Engineer: The target is a thiamine-binding protein from Nesterenkonia: MLVAFSVAPATADTPEGSVSAAVAEAVRIVRASGLPHETTSMFTTLEGEWDEVFEVIRRATDAVTAVSSRVSLVIKADIRPGFTHQLTEKVTRLEQQLNRE
The starting antibody Fv, numbered sequentially along its heavy (H:) and light (L:) chains, is: VH: QVQLQESGPGLVAPSQSLSITCTVSGFSLTDYWVNWVRQPPGKGLEWLGMIWDTGKTNYNSALKSRLSISKDNSKSQVFLKMNSLHTDDTARYYCARDESFTLAYWGQGTTLTVSS VL: DIVLTQSPASLSASVGETVTITCRASGNIYGMVAWYQQKQGKSPQLLVYSMSKLADGVPSRFSGSGSGTQYSLKINSLQPEDFGSYYCQHENLFSSTFGGGTKLEIK

In silico complex, binder last:
């Protein structure tokens, strides 16, 4: 499945240095997870099985709840049974289309 | 308090199978992952595999054909099984609680000797 | 699969010296590294996790650092109780791996 998520502190009471460190920890959890991933300005996209993807999201969220009393978590999933390598395939198809003309 | 305790047969003949039990207390196996790690005499630590809170398993790729990890949540027990034992499998076997990709709590380990 | 190479394999130092142990990863591990101390006949004990965070009760003379594929454990003002073996570890969703270990002996 492909899942896009965003996690952010939803309170102003946490010190800015603690927030920056927590967000960096969440990013490291994603990057070191072993799942295919892609980060944009608004969302991080993961590809994997249901329990794999949600384990990464849970750990990334825990890093932020460790320093913030309130956290905003947004998740969007694109579930296509029987499909894998969708992150790489989508980029490859776009590049192929752009290169035809 | 978090505790893990390994128990096993101590001595096993080559080509036979190993079964080691990790009994845990102070936490639920539905909330944490458990890892198995071994250490041959005078050598380093070697990861064997893990079991997730959901029951999903992953194994050391070099050993996965011989390994099986399972658990019984109601008994607070995790099981390591290894087939086709060699003398090179002689080691101290540990279970450890995984938390955020980190092994903060370890059992004392149990020694397995594989000898005829 | 990530491979961790520790150096040195063994190290002798005097009480009060500062020592550094290195862990090199075969690919970027993004600071997701832990360090363990093991005294002879004992189970490993967590010292450092997430590259630089000290586990509870670990003295501040221990510190971890690094980036990319290169990571270090530093012990300032070495004490007699610090001798033993040290291991780095990396884990993801699918696997875990340890470095080969460093045996620290006090002169």
């Amino acid at each position: 499945m492909l899942v896009a998520f965003s996690v952010a502190p939803a309170t102003a009471d946490t010190p800015e240095g603690s927030v920056s460190a927590a967000v960096a920890e969440a990013v490291r959890i994603v990057r070191a997870s072993g799942l295919p991933h892609e980060t944009t300005s608004m969302f991080t996209t993961l590809e994997g099985e249901w329990d794999e993807v949600f384990e990464v999201i849970r750990r990334a969220t825990d890093a932020v709840t460790a320093v913030s009393s309130r956290v905003s978590l947004v998740i969007k999933a694109d579930i296509r049974p029987g499909f894998t390598h969708q992150l790489t395939e989508k980029v490859t198809r776009l590049e192929q289309q752009l290169n035809r003309e | 308090q978090v505790q893990l305790q390994e128990s096993g047969p101590g001595l096993v003949a080559p080509s036979q199978s190993l079964s080691i039990t990790c009994t845990v207390s102070g936490f639920s196996l539905t909330d944490y992952w458990v890892n198995w790690v071994r250490q041959p005499p005078g050598k380093g630590l070697e990861w064997l595999g893990m079991i997730w809170d959901t029951g999903k398993t992953n194994y050391n790729s070099a050993l996965k054909s011989r390994l099986s990890i399972s658990k019984d949540n109601s008994k607070s027990q995790v099981f390591l099984k290894m087939n086709s034992l060699h003398t090179d499998d002689t080691a101290r076997y540990y279970c450890a609680r995984d938390e955020s990709f980190t092994l903060a709590y370890w059992g004392q380990g149990t020694t397995l000797t594989v000898s005829s | 699969d990530i491979v961790l190479t520790q150096s040195p394999a063994s190290l002798s130092a005097s009480v009060g010296e500062t020592v550094t142990i290195t862990c090199r990863a075969s690919g970027n591990i993004y600071g997701m590294v832990a360090w363990y101390q093991q005294k002879q006949g004992k189970s490993p004990q967590l010292l450092v996790y997430s590259m630089s965070k000290l586990a509870d009760g670990v003295p501040s003379r221990f510190s971890g650092s690094g980036s990319g594929t290169q990571y270090s454990l530093k012990i300032n003002s070495l004490q007699p109780e610090d001798f033993g073996s040290y291991y780095c570890q990396h884990e993801n969703l699918f696997s875990s791996t340890f470095g080969g270990g460093t045996k620290l002996e006090i002169k």

Analyst: All structures and outcomes here come from comparing computed predictions, not from measurement.

Engineer: What happens with L:tyrosine 30 to phenylalanine plus L:leucine 93 to alanine?

Analyst: That mutant comes out far behind the start in the prediction. Originally, L:Tyr30 in CDR-L1 rests on target Arg31 and Ala32, while L:Leu93 in CDR-L3 meets target Ser33, Leu35, Glu52, Glu55 and Val56. The mutant cannot be placed reliably. Losing either the hydroxyl or the leucine's bulk could be responsible.

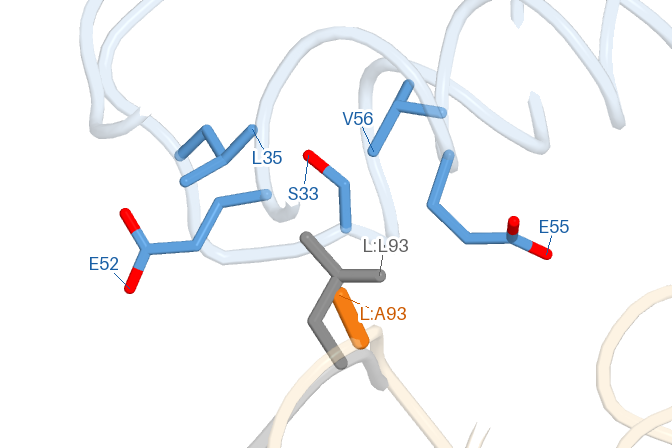
L:leucine 93 to alanine, with the old side chain gray, the new one orange, and target Ser33, Leu35, Glu52, Glu55 and Val56 blue. These views use one predicted model apiece and draw its polar contacts as dashes; the discussion ignores those that don't recur across predictions.

Engineer: And H:lysine 56 to arginine with L:leucine 93 to isoleucine?

Analyst: It comes out about level with the start. In CDR-H2, arginine keeps lysine's salt bridges to target Asp51 and Glu52 and adds packing against Glu52. Isoleucine keeps a backbone hydrogen bond to target Ser33, but its packing narrows to Leu35, Glu52 and Val56. Neither swap is kept.

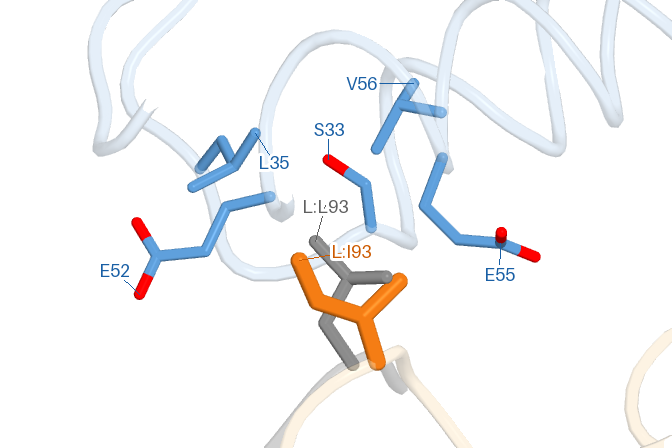
L:leucine 93 to isoleucine beside target Ser33, Leu35, Glu52, Glu55 and Val56.

Engineer: What about L:asparagine 92 to aspartate alone, in CDR-L3?

Analyst: It is computed to be strongly unfavorable. The asparagine lies against target Ser33, and with aspartate no dependable arrangement emerges. The two are similar in size, so the likely trouble is the added negative charge or the loss of the amide's hydrogen bond donor.

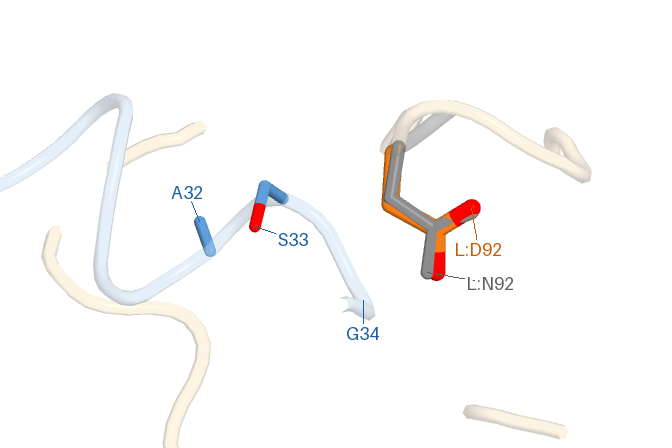
L:asparagine 92 to aspartate, overlaid on the earlier pose, near target Ala32, Ser33 and Gly34.

Engineer: How does L:serine 96 to valine fare?

Analyst: The prediction is essentially unchanged. Neither residue makes lasting contact with the target from this CDR-L3 position, which probably explains the indifference. The start remains the running best.

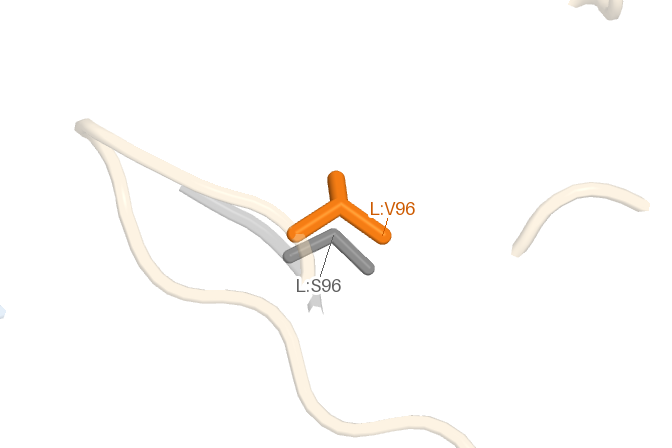
L:serine 96 to valine, with no target residue close enough to draw.

Engineer: Suppose H:phenylalanine 101 to tyrosine accompanies L:asparagine 92 to aspartate.

Analyst: The pair comes out behind. In the start, H:Phe101 in CDR-H3 leans on target Arg59 and L:Asn92 on target Ser33, but the mutant's contacts are uncertain. Since the aspartate is unfavorable alone, this says little against the tyrosine.

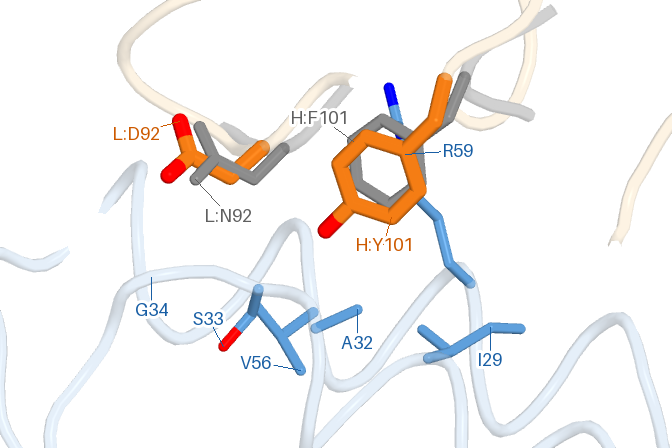
L:asparagine 92 to aspartate and H:phenylalanine 101 to tyrosine, with target residues including Ser33 and Arg59.

Engineer: What of H:lysine 56 to threonine with L:tyrosine 30 to aspartate?

Analyst: This falls far behind in the prediction, with no trustworthy placement. Threonine cannot replace lysine's salt bridges to target Asp51 and Glu52, and aspartate lacks the ring that covers target Arg31 and Ala32. Either loss might account for it.

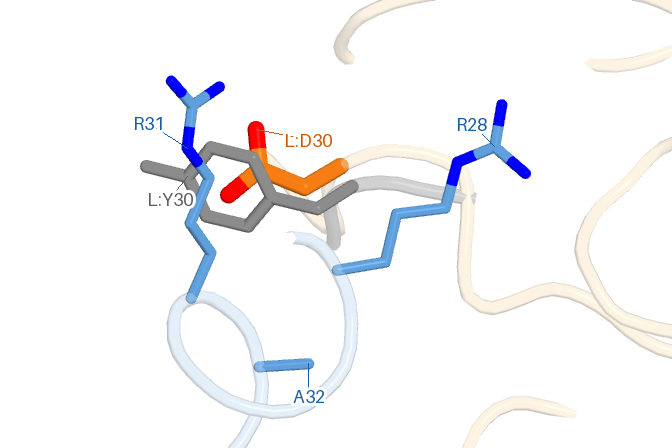
L:tyrosine 30 to aspartate near target Arg28, Arg31 and Ala32.

Engineer: And H:lysine 56 to arginine with L:tyrosine 30 to threonine?

Analyst: That is computed to be very unfavorable, and its contacts cannot be read with confidence. Arginine preserves the positive charge and is tolerated in an earlier mutant, so suspicion falls on removing the ring from target Arg31 and Ala32. Still, the tyrosine swap is not isolated.

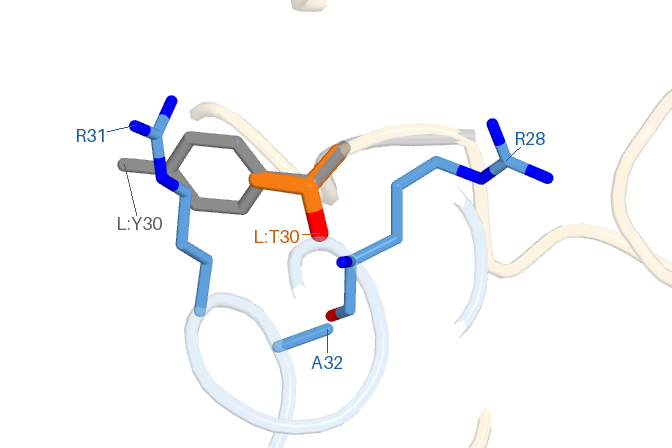
L:tyrosine 30 to threonine, overlaid on the earlier pose, beside target Arg28, Arg31 and Ala32.

Engineer: What does L:histidine 90 to phenylalanine do alongside L:leucine 93 to isoleucine?

Analyst: The mutant comes out ahead and becomes the running best, carrying both CDR-L3 swaps. Histidine only grazes target Ala32, whereas phenylalanine settles against it. Isoleucine holds target Leu35, Glu52 and Val56 but gives up Ser33 and Glu55. Elsewhere, H:Asp98 gains a salt bridge to target Arg59, while H:Trp52 and H:Lys56 gain packing on target Glu55 and Asp51, respectively. A nonpolar ring plausibly suits alanine's methyl group, though the credit belongs to the pair.

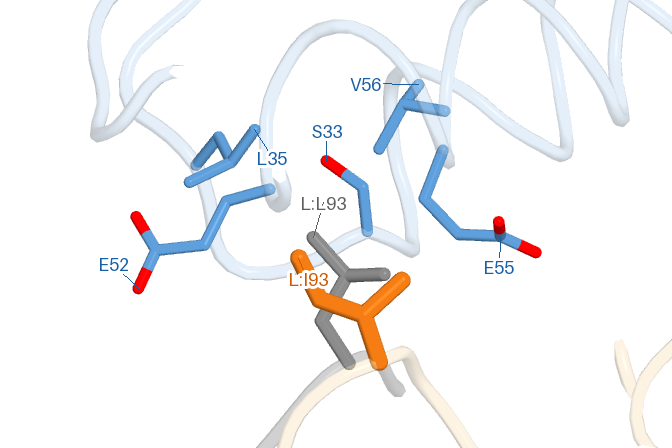
L:leucine 93 to isoleucine among target Ser33, Leu35, Glu52, Glu55 and Val56.

Engineer: From there, what about H:lysine 56 to arginine and L:glycine 31 to aspartate?

Analyst: Together they are computed to be favorable, and both join the running best. Glycine in CDR-L1 has no stable contact, but aspartate lies against target Arg28 and forms a salt bridge with it. H:Arg56 retains the bridges to target Asp51 and Glu52 and adds packing on Glu52. Both swaps face opposite charges on target helices. The new bridge may matter more, since the earlier arginine mutants show no gain.

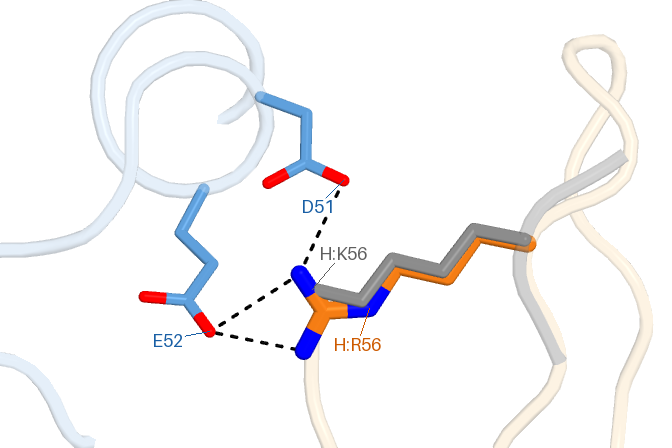
H:lysine 56 to arginine beside target Asp51 and Glu52.

Engineer: How about H:phenylalanine 101 to tryptophan with H:threonine 102 to serine, both in CDR-H3?

Analyst: They come out behind the running best. Tryptophan meets target Ile29 and Arg59, as phenylalanine now does, and position H:102 has no consistent contact either way. Farther off, L:Asp31 loses its bridge to target Arg28, and L:Asn92 loses a hydrogen bond to the backbone of target Ala32. The larger ring may nudge the interface without reaching anything new.

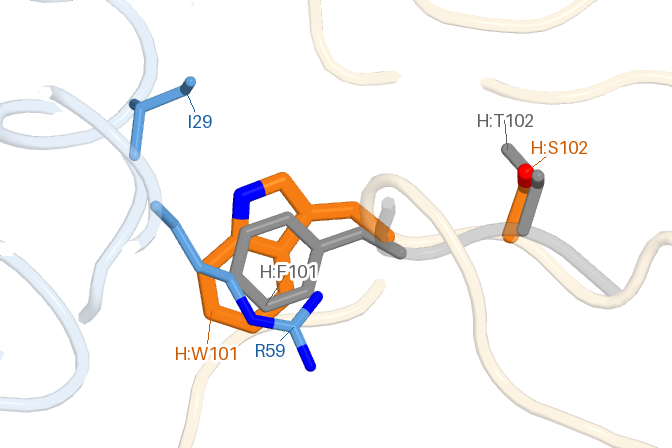
H:phenylalanine 101 to tryptophan and H:threonine 102 to serine, with target Ile29 and Arg59.

Engineer: And L:asparagine 92 to glycine with L:isoleucine 93 to leucine?

Analyst: The prediction puts that far behind. Glycine only brushes target Ala32, losing asparagine's hydrogen bond there and its packing on Ser33. Leucine leaves target Leu35 and Glu52 for Ala32 and Ser33. The binder shifts, and the bridges to target Arg28 and Arg59 disappear. Leucine fits in the starting design, so I suspect the flexible glycine removes an anchor for the loop.

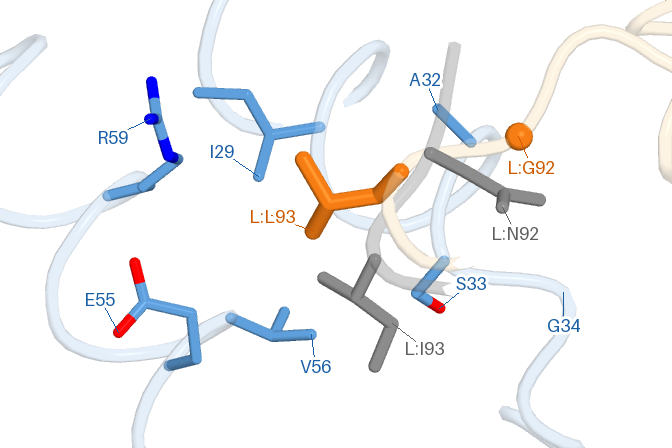
L:isoleucine 93 to leucine and L:asparagine 92 to glycine, with target residues including Ala32, Ser33 and Val56.

Engineer: What follows from H:tryptophan 33 to proline plus H:phenylalanine 101 to leucine?

Analyst: This mutant is computed to be highly unfavorable. In the running best, H:Trp33 in CDR-H1 covers target Glu55 and Arg59, and H:Phe101 covers target Ile29 and Arg59. The mutant has no convincing docked position. Removing both aromatic surfaces probably costs packing, and proline may also distort its loop.

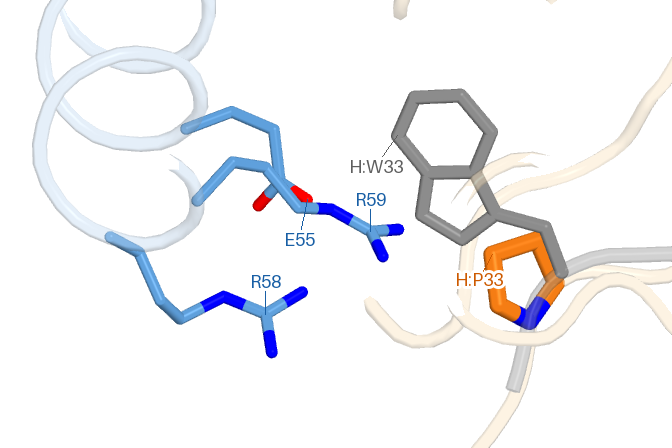
H:tryptophan 33 to proline near target Glu55, Arg58 and Arg59.

Engineer: What about H:aspartate 98 to glutamate alone, in CDR-H3?

Analyst: It comes out ahead and is carried into the running best. Both acids form a salt bridge with target Arg59, and L:Ser50 actually loses its hydrogen bond to target Glu25, so the contacts do not explain the gain. Perhaps the extra methylene lets the charges meet more comfortably.

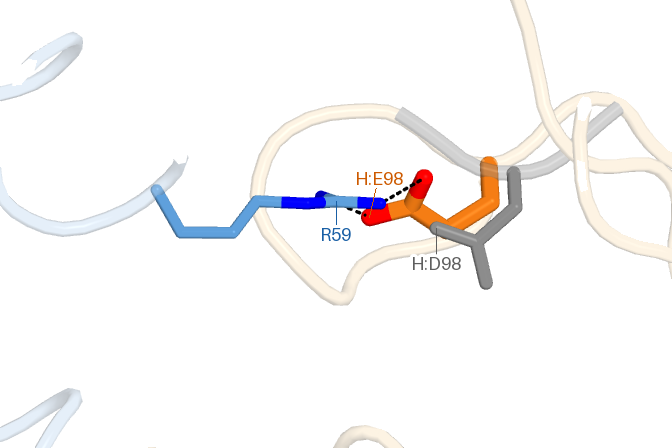
H:aspartate 98 to glutamate beside target Arg59.

Engineer: And L:phenylalanine 90 to tryptophan with L:isoleucine 93 to valine?

Analyst: That pair lands behind in the prediction. Tryptophan, although larger, scarcely reaches target Ala32. Valine keeps target Val56 and picks up Glu55, but loses Leu35 and Glu52. H:Asp53 gains a bridge to target Arg58, which apparently cannot offset a poorer fit in CDR-L3.

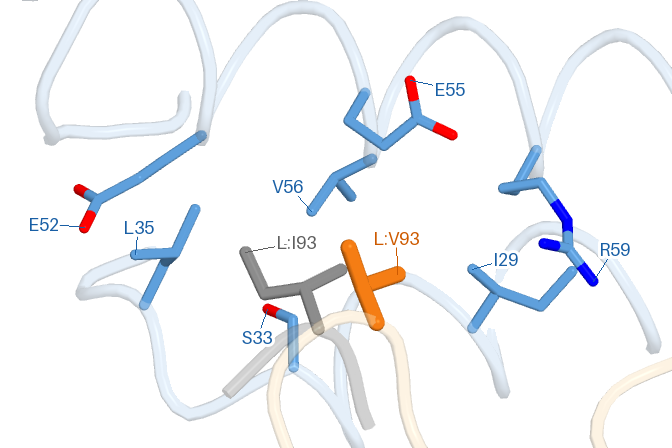
L:isoleucine 93 to valine, with target residues including Leu35, Glu52, Glu55 and Val56.

Engineer: How does H:tryptophan 33 to asparagine fare with L:phenylalanine 94 to tryptophan?

Analyst: It comes out far behind. In CDR-L3, the new tryptophan keeps phenylalanine's contacts with target Gly34, Leu35 and Glu52 and adds a hydrogen bond to the Gly34 backbone. H:Asn33, however, hardly meets target Glu55 and Arg59, and L:Asn92 loses its bond to target Ala32. The missing heavy-chain ring is the likelier cause, though the swaps are not separated.

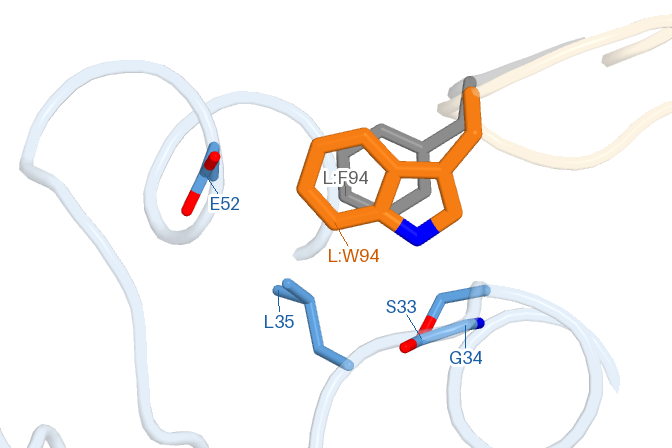
L:phenylalanine 94 to tryptophan beside target Ser33, Gly34, Leu35 and Glu52.

Engineer: Which design is best overall?

Analyst: The one carrying H:Arg56, H:Glu98, L:Asp31, L:Phe90 and L:Ile93. It comes out far ahead of the start, with a confidently predicted interface. Its sequence is: VH: QVQLQESGPGLVAPSQSLSITCTVSGFSLTDYWVNWVRQPPGKGLEWLGMIWDTGRTNYNSALKSRLSISKDNSKSQVFLKMNSLHTDDTARYYCAREESFTLAYWGQGTTLTVSS VL: DIVLTQSPASLSASVGETVTITCRASGNIYDMVAWYQQKQGKSPQLLVYSMSKLADGVPSRFSGSGSGTQYSLKINSLQPEDFGSYYCQFENIFSSTFGGGTKLEIK

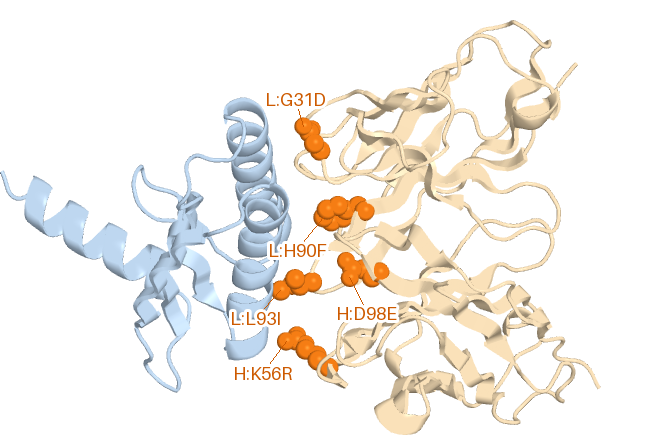
The whole final complex, with the target pale blue, the binder pale orange, and side chains that differ from the start as orange spheres.

Engineer: What does this target want from a binder?

Analyst: The predictions favor complementary charges along its helices: a positive residue at H:56 for target Asp51 and Glu52, aspartate at L:31 for target Arg28, and glutamate at H:98 for target Arg59. Only that glutamate's benefit is shown by a lone swap.

They also favor well-fitted packing: H:Trp33 and H:Phe101 around target Arg59, L:Tyr30 and L:Phe90 around target Ala32, and L:Ile93 and L:Phe94 against target Leu35 and Glu52. Neutral L:Asn92 supplies a hydrogen bond to the target backbone.

The clearest thing to avoid is aspartate at L:92. Paired swaps also argue, less directly, against glycine there, replacing L:Tyr30 or H:Trp33, shrinking L:93, or enlarging L:90 or H:101 to tryptophan.